# A helical minibinder against the ferric uptake regulation protein

Our target is the ferric uptake regulation protein from Brevundimonas: MSHSLEETLSRSGMRVTAQRRWIAQVLGRSSDHPSAEMIHRRLRECGRPVSLATIYRTLRFLCQSGVVQAHEFGDGVARFEPDRGDEHGHLVDLASGEVSDFADDQLNRLLGRIAMDRGYERVAARVSILARPLALSSASSSPPGSRLSSPPLLLLGGARP

We start from this minibinder of 71 residues: DAQKNAIVYEIMRVYWQIKQVPNARARREPSALLERLLQLFEDPALTLDEGRRAFREFLRRAREVLRRYAQ

Computed backbone of the complex, before any changes:
Amino acid sequence: MSHSLEETLSRSGMRVTAQRRWIAQVLGRSSDHPSAEMIHRRLRECGRPVSLATIYRTLRFLCQSGVVQAHEFGDGVARFEPDRGDEHGHLVDLASGEVSDFADDQLNRLLGRIAMDRGYERVAARVSILARPLALSSASSSPPGSRLSSPPLLLLGGARP
Amino acid sequence: DAQKNAIVYEIMRVYWQIKQVPNARARREPSALLERLLQLFEDPALTLDEGRRAFREFLRRAREVLRRYAQ
Repeated sequence: MSHSLEETLSRSGMRVTAQRRWIAQVLGRSSDHPSAEMIHRRLRECGRPVSLATIYRTLRFLCQSGVVQAHEFGDGVARFEPDRGDEHGHLVDLASGEVSDFADDQLNRLLGRIAMDRGYERVAARVSILARPLALSSASSSPPGSRLSSPPLLLLGGARP
Repeated sequence: DAQKNAIVYEIMRVYWQIKQVPNARARREPSALLERLLQLFEDPALTLDEGRRAFREFLRRAREVLRRYAQ
């Protein structure tokens, strides 16, 4: 992943510097969709400080080249990930700012059905879940059998694997 | 410099609002201005006063676009 990003920087008209390679390496090793400010902080922590302006310029170039995607989740802060061409959803932890991937075949089928019911073919969909961690009530949500007393949600889906 | 980085952060927040403007032609000038602004902030010799002045010019232009073509 980071090797591909570095190759893109090398083939560009953008001058490749050690700083830009460091940015690409941090991004390519991240699975949590960092913001530019997170990348800035991580670089400082490994003793490789790079200005926020350089980080944004590098990220903008990589996005324009198609090898990085930028996402904005309603808080005005862009998050970045290497682009590999698959559709996936994002779960955003509002308390920490962390972003994780998910993919779910049942959700994808539901989104297709919703479009079809309204007379449309689904070409693409993006789902973001903005969430807070559950409170310290794990004792009330994990072990009781009341969740399992209701099996039918899964039985009506004809697309069960 | 933390103060210069705070200005870059605000520039980018304003720019994301401009990206929501539906008219692609209206976004063209602010996008070019952003690139020059980020190049300016890469220069370690840039003073904070120079950075603030450049930010105010960007804001003035960005507000004109937002007033004309967005909410």

The site centers on a target helix that offers L52, A53 and Y56 for packing, beside the positively charged R57 and R60. The target's R20 and a loop running from E72 to A78 flank this patch. The binder meets it with the first two of its three helices.

Every structure here, and every effect on binding, comes from a prediction model, with no laboratory measurement behind it. Each mutant is built on the current lead, the best design so far, and compared with it.

## The target loop and the central helix

We begin with W16I, Q20R and R61Q. The binder's W16 rests against target A70 and A78, while its Q20 and R61 have no lasting partner. The combination is computed to be favorable and becomes the current lead. I16 lies against target V77, and the binder's new R20 forms a salt bridge with target E72. A better fit to the loop or the added charge pair could be responsible, but we cannot separate them.

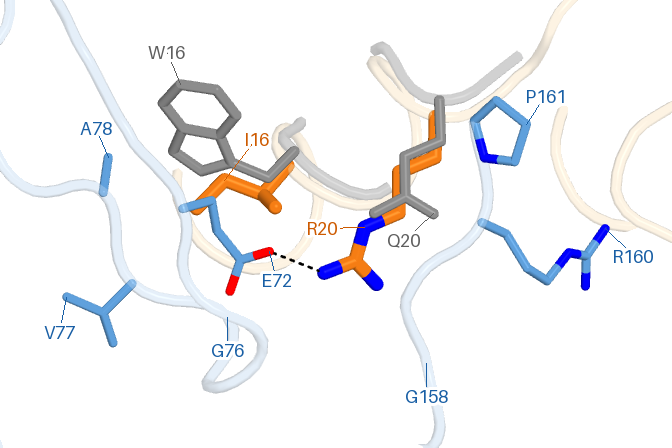
W16I and Q20R near target E72, V77 and A78, with old side chains gray, new ones orange and target residues blue. Each close-up shows one of several predicted models, with close polar atoms joined by dashes; the description keeps to bonds found in a majority of the models.

E35Y replaces a glutamate on helix 2 that pairs with target R57 and R60. This is computed to be strongly unfavorable. The binder can no longer be placed reliably, probably because a bulky, neutral ring is a poor substitute for an acid between two arginines.

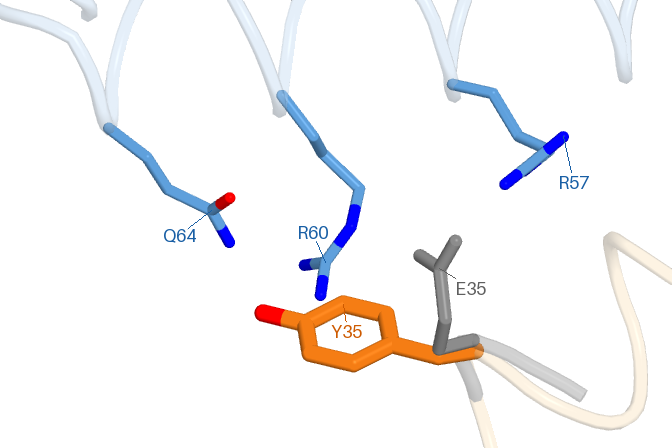
E35Y laid onto the earlier pose, beside target R57 and R60.

On helix 1, consider V8N, M12V and R13K. V8 touches target L52, A53 and Y56, M12 touches Y56, and R13 grazes the loop. The computed result is highly unfavorable, with no dependable bound arrangement. Making one nonpolar side chain polar and shortening another plausibly weakens the hydrophobic patch.

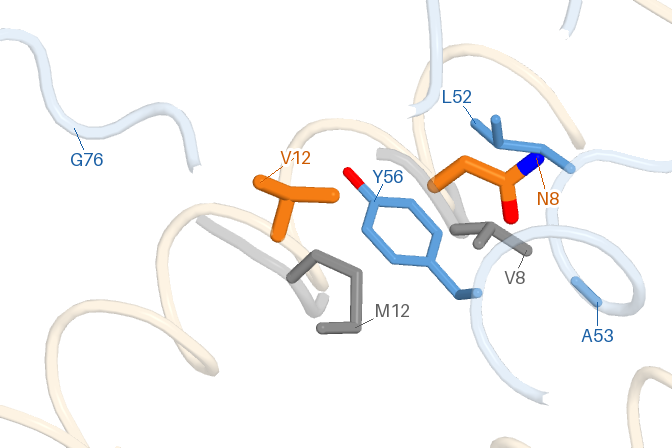
V8N and M12V laid onto the earlier pose, with target L52, A53 and Y56.

N5F, V8L and R13N change the same valine and arginine, along with N5, which hydrogen-bonds to target H40 and the backbone of L52. This mutant is computed to be very unfavorable, and its position on the target is uncertain. Larger side chains may crowd target L52, though no single mutation can be blamed.

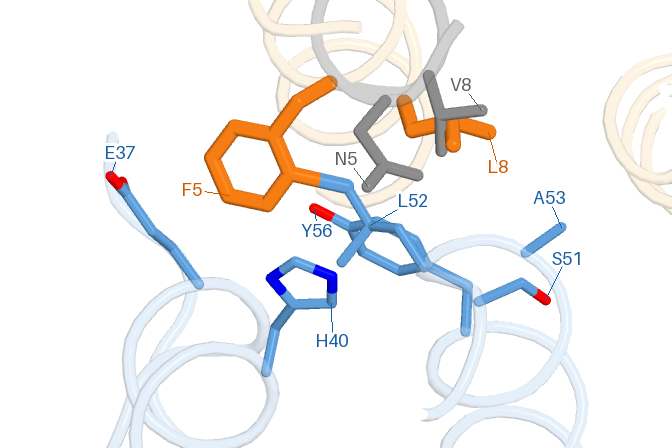
N5F and V8L near target H40, L52 and A53.

## The target's tail and the face from L52 to R60

A70M lengthens a residue on binder helix 3 that only brushes target R160. The change is computed to be neutral, so we keep the current lead. M70 finds no stable partner, which suggests a peripheral position, although binder Y9 picks up contact with target V77.

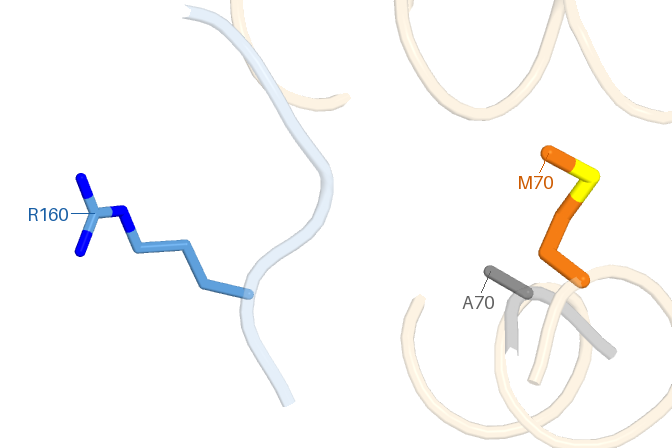
A70M beside target R160.

Now take N5D with E35D. N5 engages target H40 and L52, and E35 bridges to target R57 and R60. Together they are computed to be favorable, and both are carried forward. D5 keeps the asparagine's contacts, while D35 pairs only with R60 in this structure, so the contacts do not explain the gain.

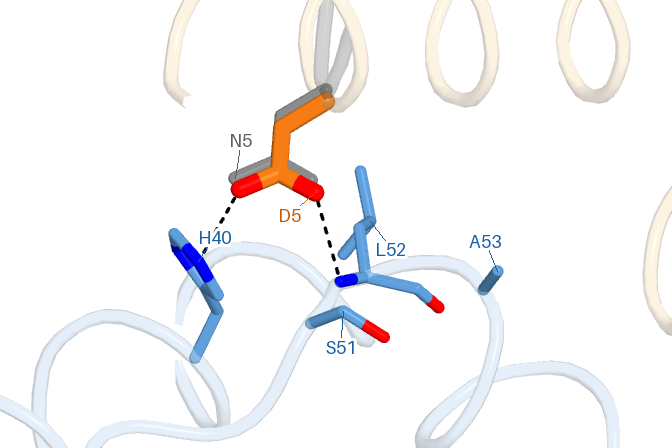
N5D with target H40 and L52.

Y15D changes a helix 1 tyrosine that scarcely reaches target R60. It is computed to be favorable and joins the current lead. D15 hydrogen-bonds to target Y56, forms a salt bridge with R60 and nestles against both. A small acid seems well suited to this neighboring hydroxyl and positive charge.

The surroundings adjust too. Binder M12 gains target A36 and L52, and the backbone of binder S31 bonds to target R60. Meanwhile binder D5 loses its hydrogen bonds, and V8 leaves target Y56.

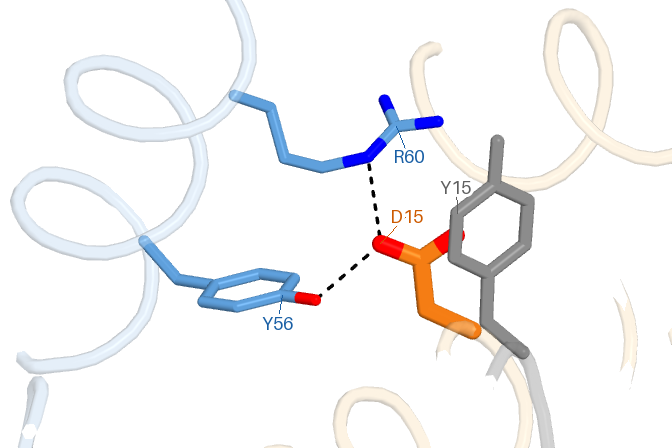
Y15D with target Y56 and R60, the old binder laid onto the new pose.

R13E reverses a charge that skims target D75 and G76. The computed effect is negligible, and the mutation is not kept. E13 touches target P151 instead, so the arginine apparently contributes little.

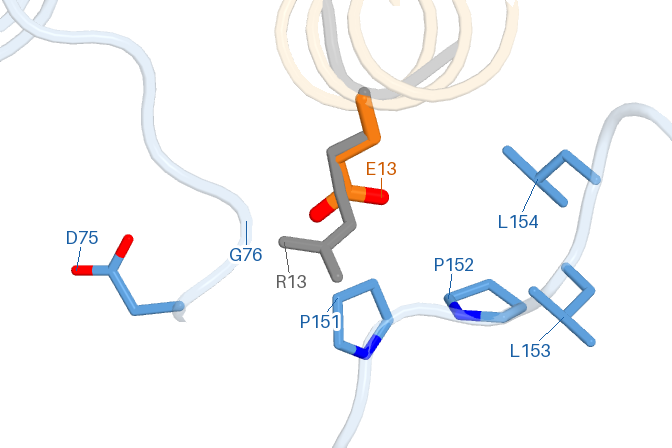
R13E near target D75, G76 and P151.

## Around the target's arginines

E42M removes an acid that pairs with target R20 and R57, hydrogen-bonds to T54, and sits against A53 and T54. This too is computed to be neutral, and E42 stays. Methionine lies along target A53, T54 and R57, where its flexible, nonpolar chain may make up for the lost polar contacts.

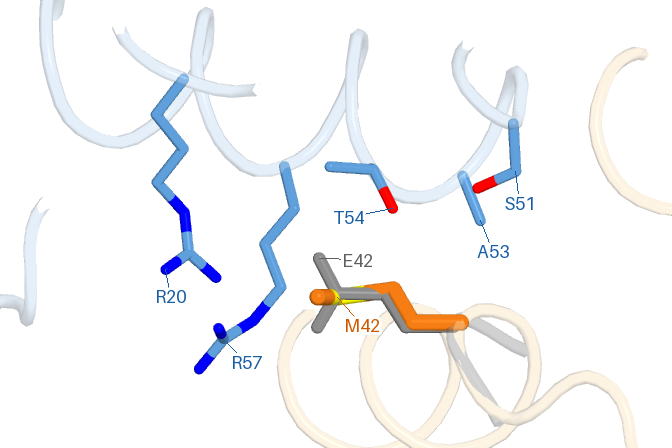
E42M among target R20, A53, T54 and R57.

With D15P, we replace the aspartate that holds target Y56 and R60. The outcome is computed to be severely unfavorable. P15 retains only packing against Y56, binder I16 loses target A78, and binder R20 loses target E72. Proline removes the charge and probably also distorts helix 1, since it cannot donate a backbone hydrogen bond.

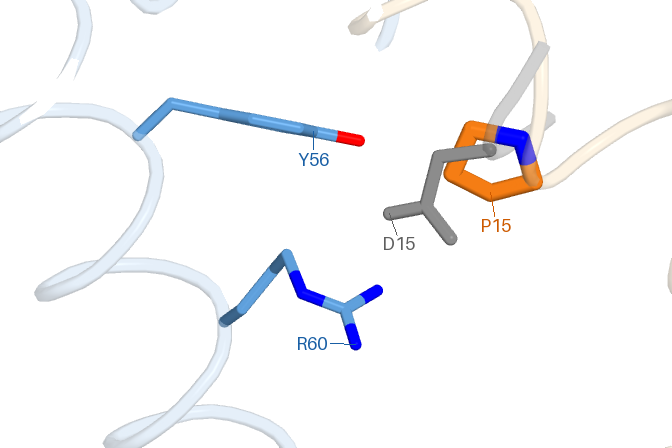
D15P beside target Y56 and R60.

R20H, F41K and E42Y come together. Binder R20 pairs with target E72, F41 grazes target A53, and E42 pairs with target R20 and R57. The set is computed to be strongly unfavorable, and no trustworthy complex emerges. Lost salt bridges, a bulky ring and a lysine near a positive surface could each contribute.

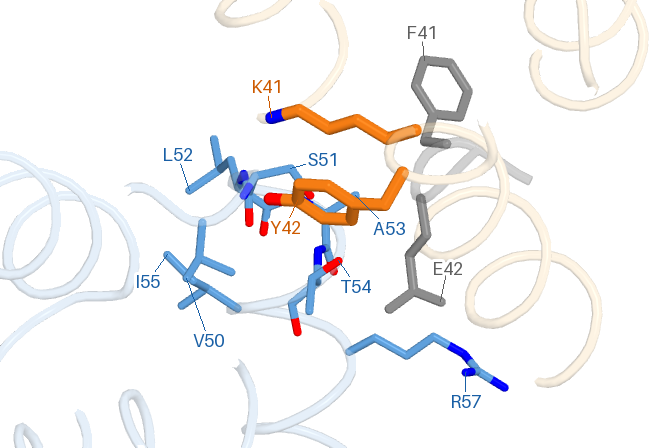
E42Y and F41K laid onto the earlier pose, near target A53, T54 and R57.

What about D15E, D35N and F41I? In the current lead, D15 holds target Y56 and R60, D35 pairs with R57 and R60, and F41 lightly meets A53. This mutant is computed to be very unfavorable. The binder shifts, yet E15 keeps the aspartate's contacts. N35 makes only a hydrogen bond to target R60, and I41 has no regular partner. Lost charge at position 35 is a plausible cause, though it is not tested alone.

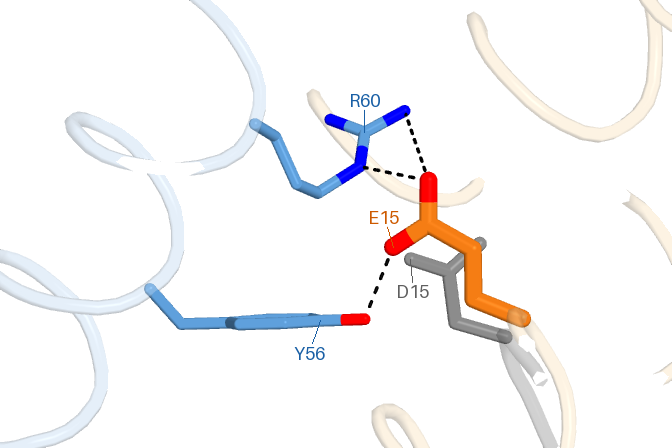
D15E with target Y56 and R60.

Next are E10V, E42F and L59A. Of these binder residues, only E42 consistently meets the target, around R20, T54 and R57. The computed effect is sharply unfavorable, leaving no reliable pose. A rigid ring may fit badly where methionine is tolerated, and trimming L59 might also loosen the binder's fold.

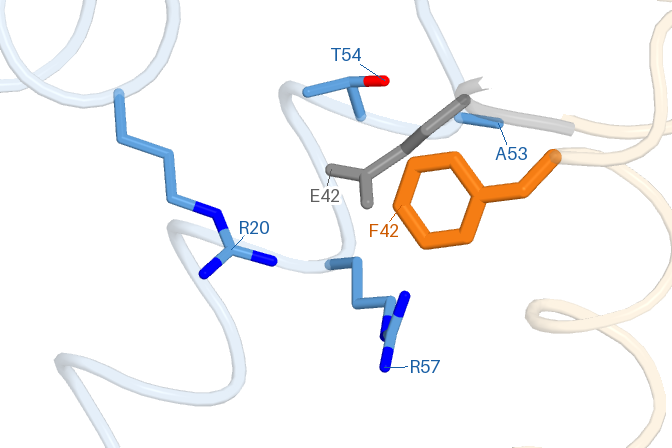
E42F near target R20, T54 and R57.

## The rim of the interface

A2P, D5N and Q17E all lie on helix 1. A2 has no steady partner, D5 rests on target L52, and Q17 touches target L155 and bonds to its backbone. The mutant is computed to be about equal to the current lead, which stays. N5 still meets L52, while E17 packs against target P152 and L154 and bonds to the backbone of L153 and L154. One set of tail contacts seems about as good as another.

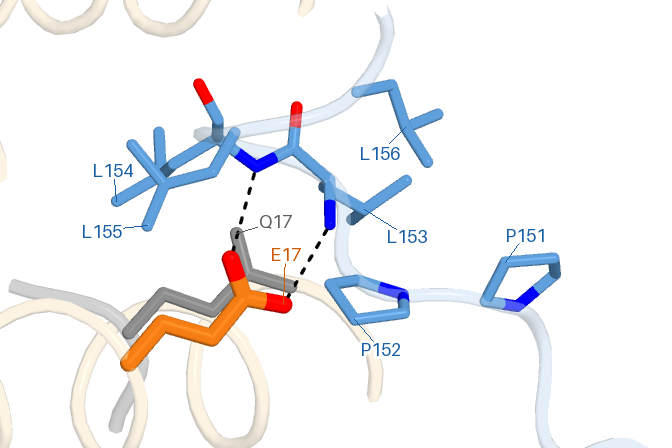
Q17E along target residues P151 to L156.

R20P, L34M and L66T span the binder. Its R20 pairs with target E72, L34 leans on target R60, and L66 just reaches target L156. They are computed to be highly unfavorable, and the binder's placement becomes unreliable. Proline is a reasonable suspect, removing a salt bridge and straining a helix, but either leucine could matter too.

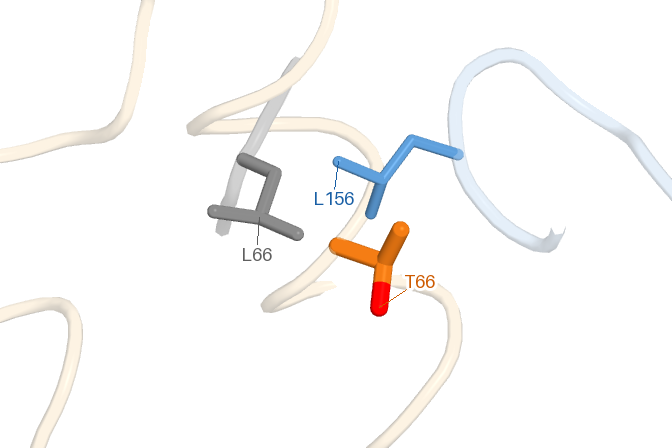
L66T laid onto the earlier pose, beside target L156.

## The surface around T54 and Y56

E42Y now comes with L59M. E42 bridges to target R20 and R57, whereas binder L59 has no stable target contact. The pair is computed to be strongly unfavorable. Y42 hydrogen-bonds to target R20 and touches T54, but its salt bridges are gone. Binder D35 also loses target R57, and binder S31 loses target R60. The ring may disturb its neighbors, although L59M cannot be excluded.

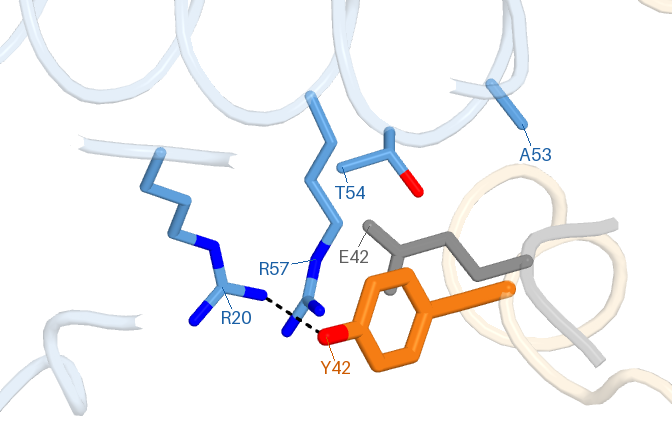
E42Y among target R20, T54 and R57.

D15N swaps the acid facing target Y56 and R60 for an amide of similar size. It is computed to be unfavorable. The binder shifts, and N15 keeps the hydrogen bond to Y56 without the salt bridge to R60. This suggests that the charge itself matters here.

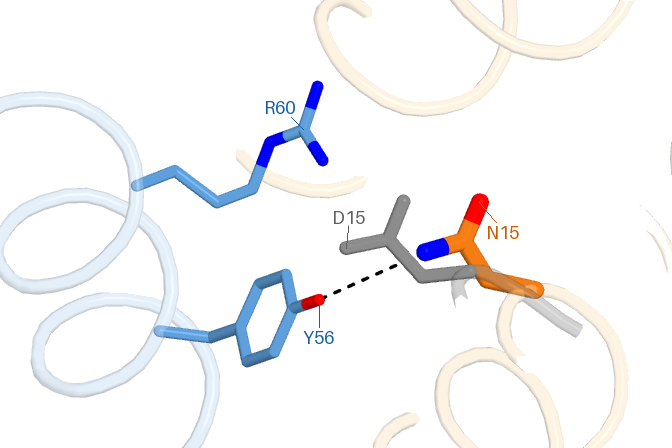
D15N beside target Y56 and R60.

Now combine L38T with E42F. L38 lies against target Y56 and R57, next to E42 and its arginine partners. The result is computed to be heavily unfavorable, with no convincing bound structure. Threonine probably covers less of the surface than leucine, and position 42 again carries a ring.

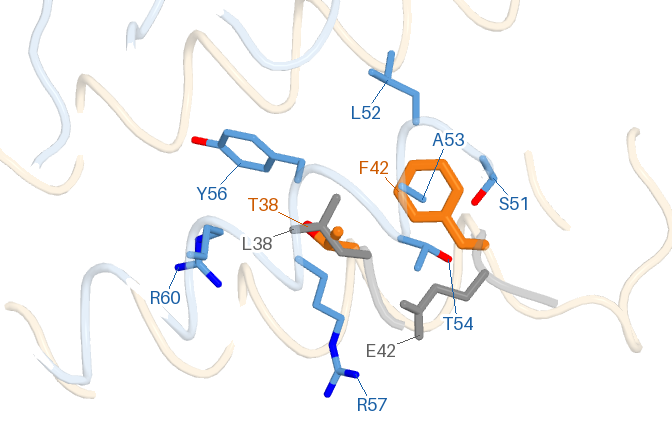
E42F and L38T laid onto the earlier pose, with target T54, Y56 and R57.

## The whole interface

The best design carries N5D, Y15D, W16I, Q20R, E35D and R61Q, and is computed to be far more favorable than the start, with a confidently predicted interface.

Its sequence is: DAQKDAIVYEIMRVDIQIKRVPNARARREPSALLDRLLQLFEDPALTLDEGRRAFREFLRQAREVLRRYAQ

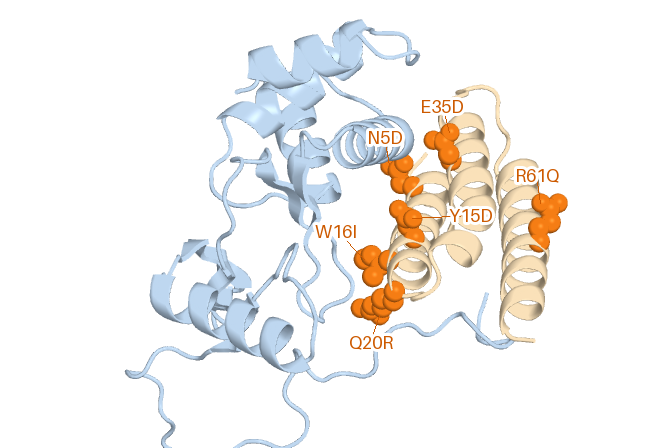
The final complex, with the target pale blue, the binder pale orange and side chains that differ from the start as orange spheres.

So what does this target want? The predictions favor acids facing its arginines. The clearest case is aspartate at binder position 15, reaching target Y56 and R60, supported by an acid at 35. Position 42 accepts a flexible chain, either glutamate or methionine.

They also favor keeping the binder's nonpolar V8, M12, L34 and L38 against the central helix, with its I16 and R20 facing the loop, though these are only tested in combinations. Binder positions 13, 17 and 70 look more permissive, and position 5 takes aspartate or asparagine.

The predictions argue against removing the charge at 15 or 35 and against proline in the contacting stretch of helix 1. With less certainty about individual causes, they also disfavor aromatic rings at 42, extra bulk at 5 and 8, and polar side chains at 8 or 38.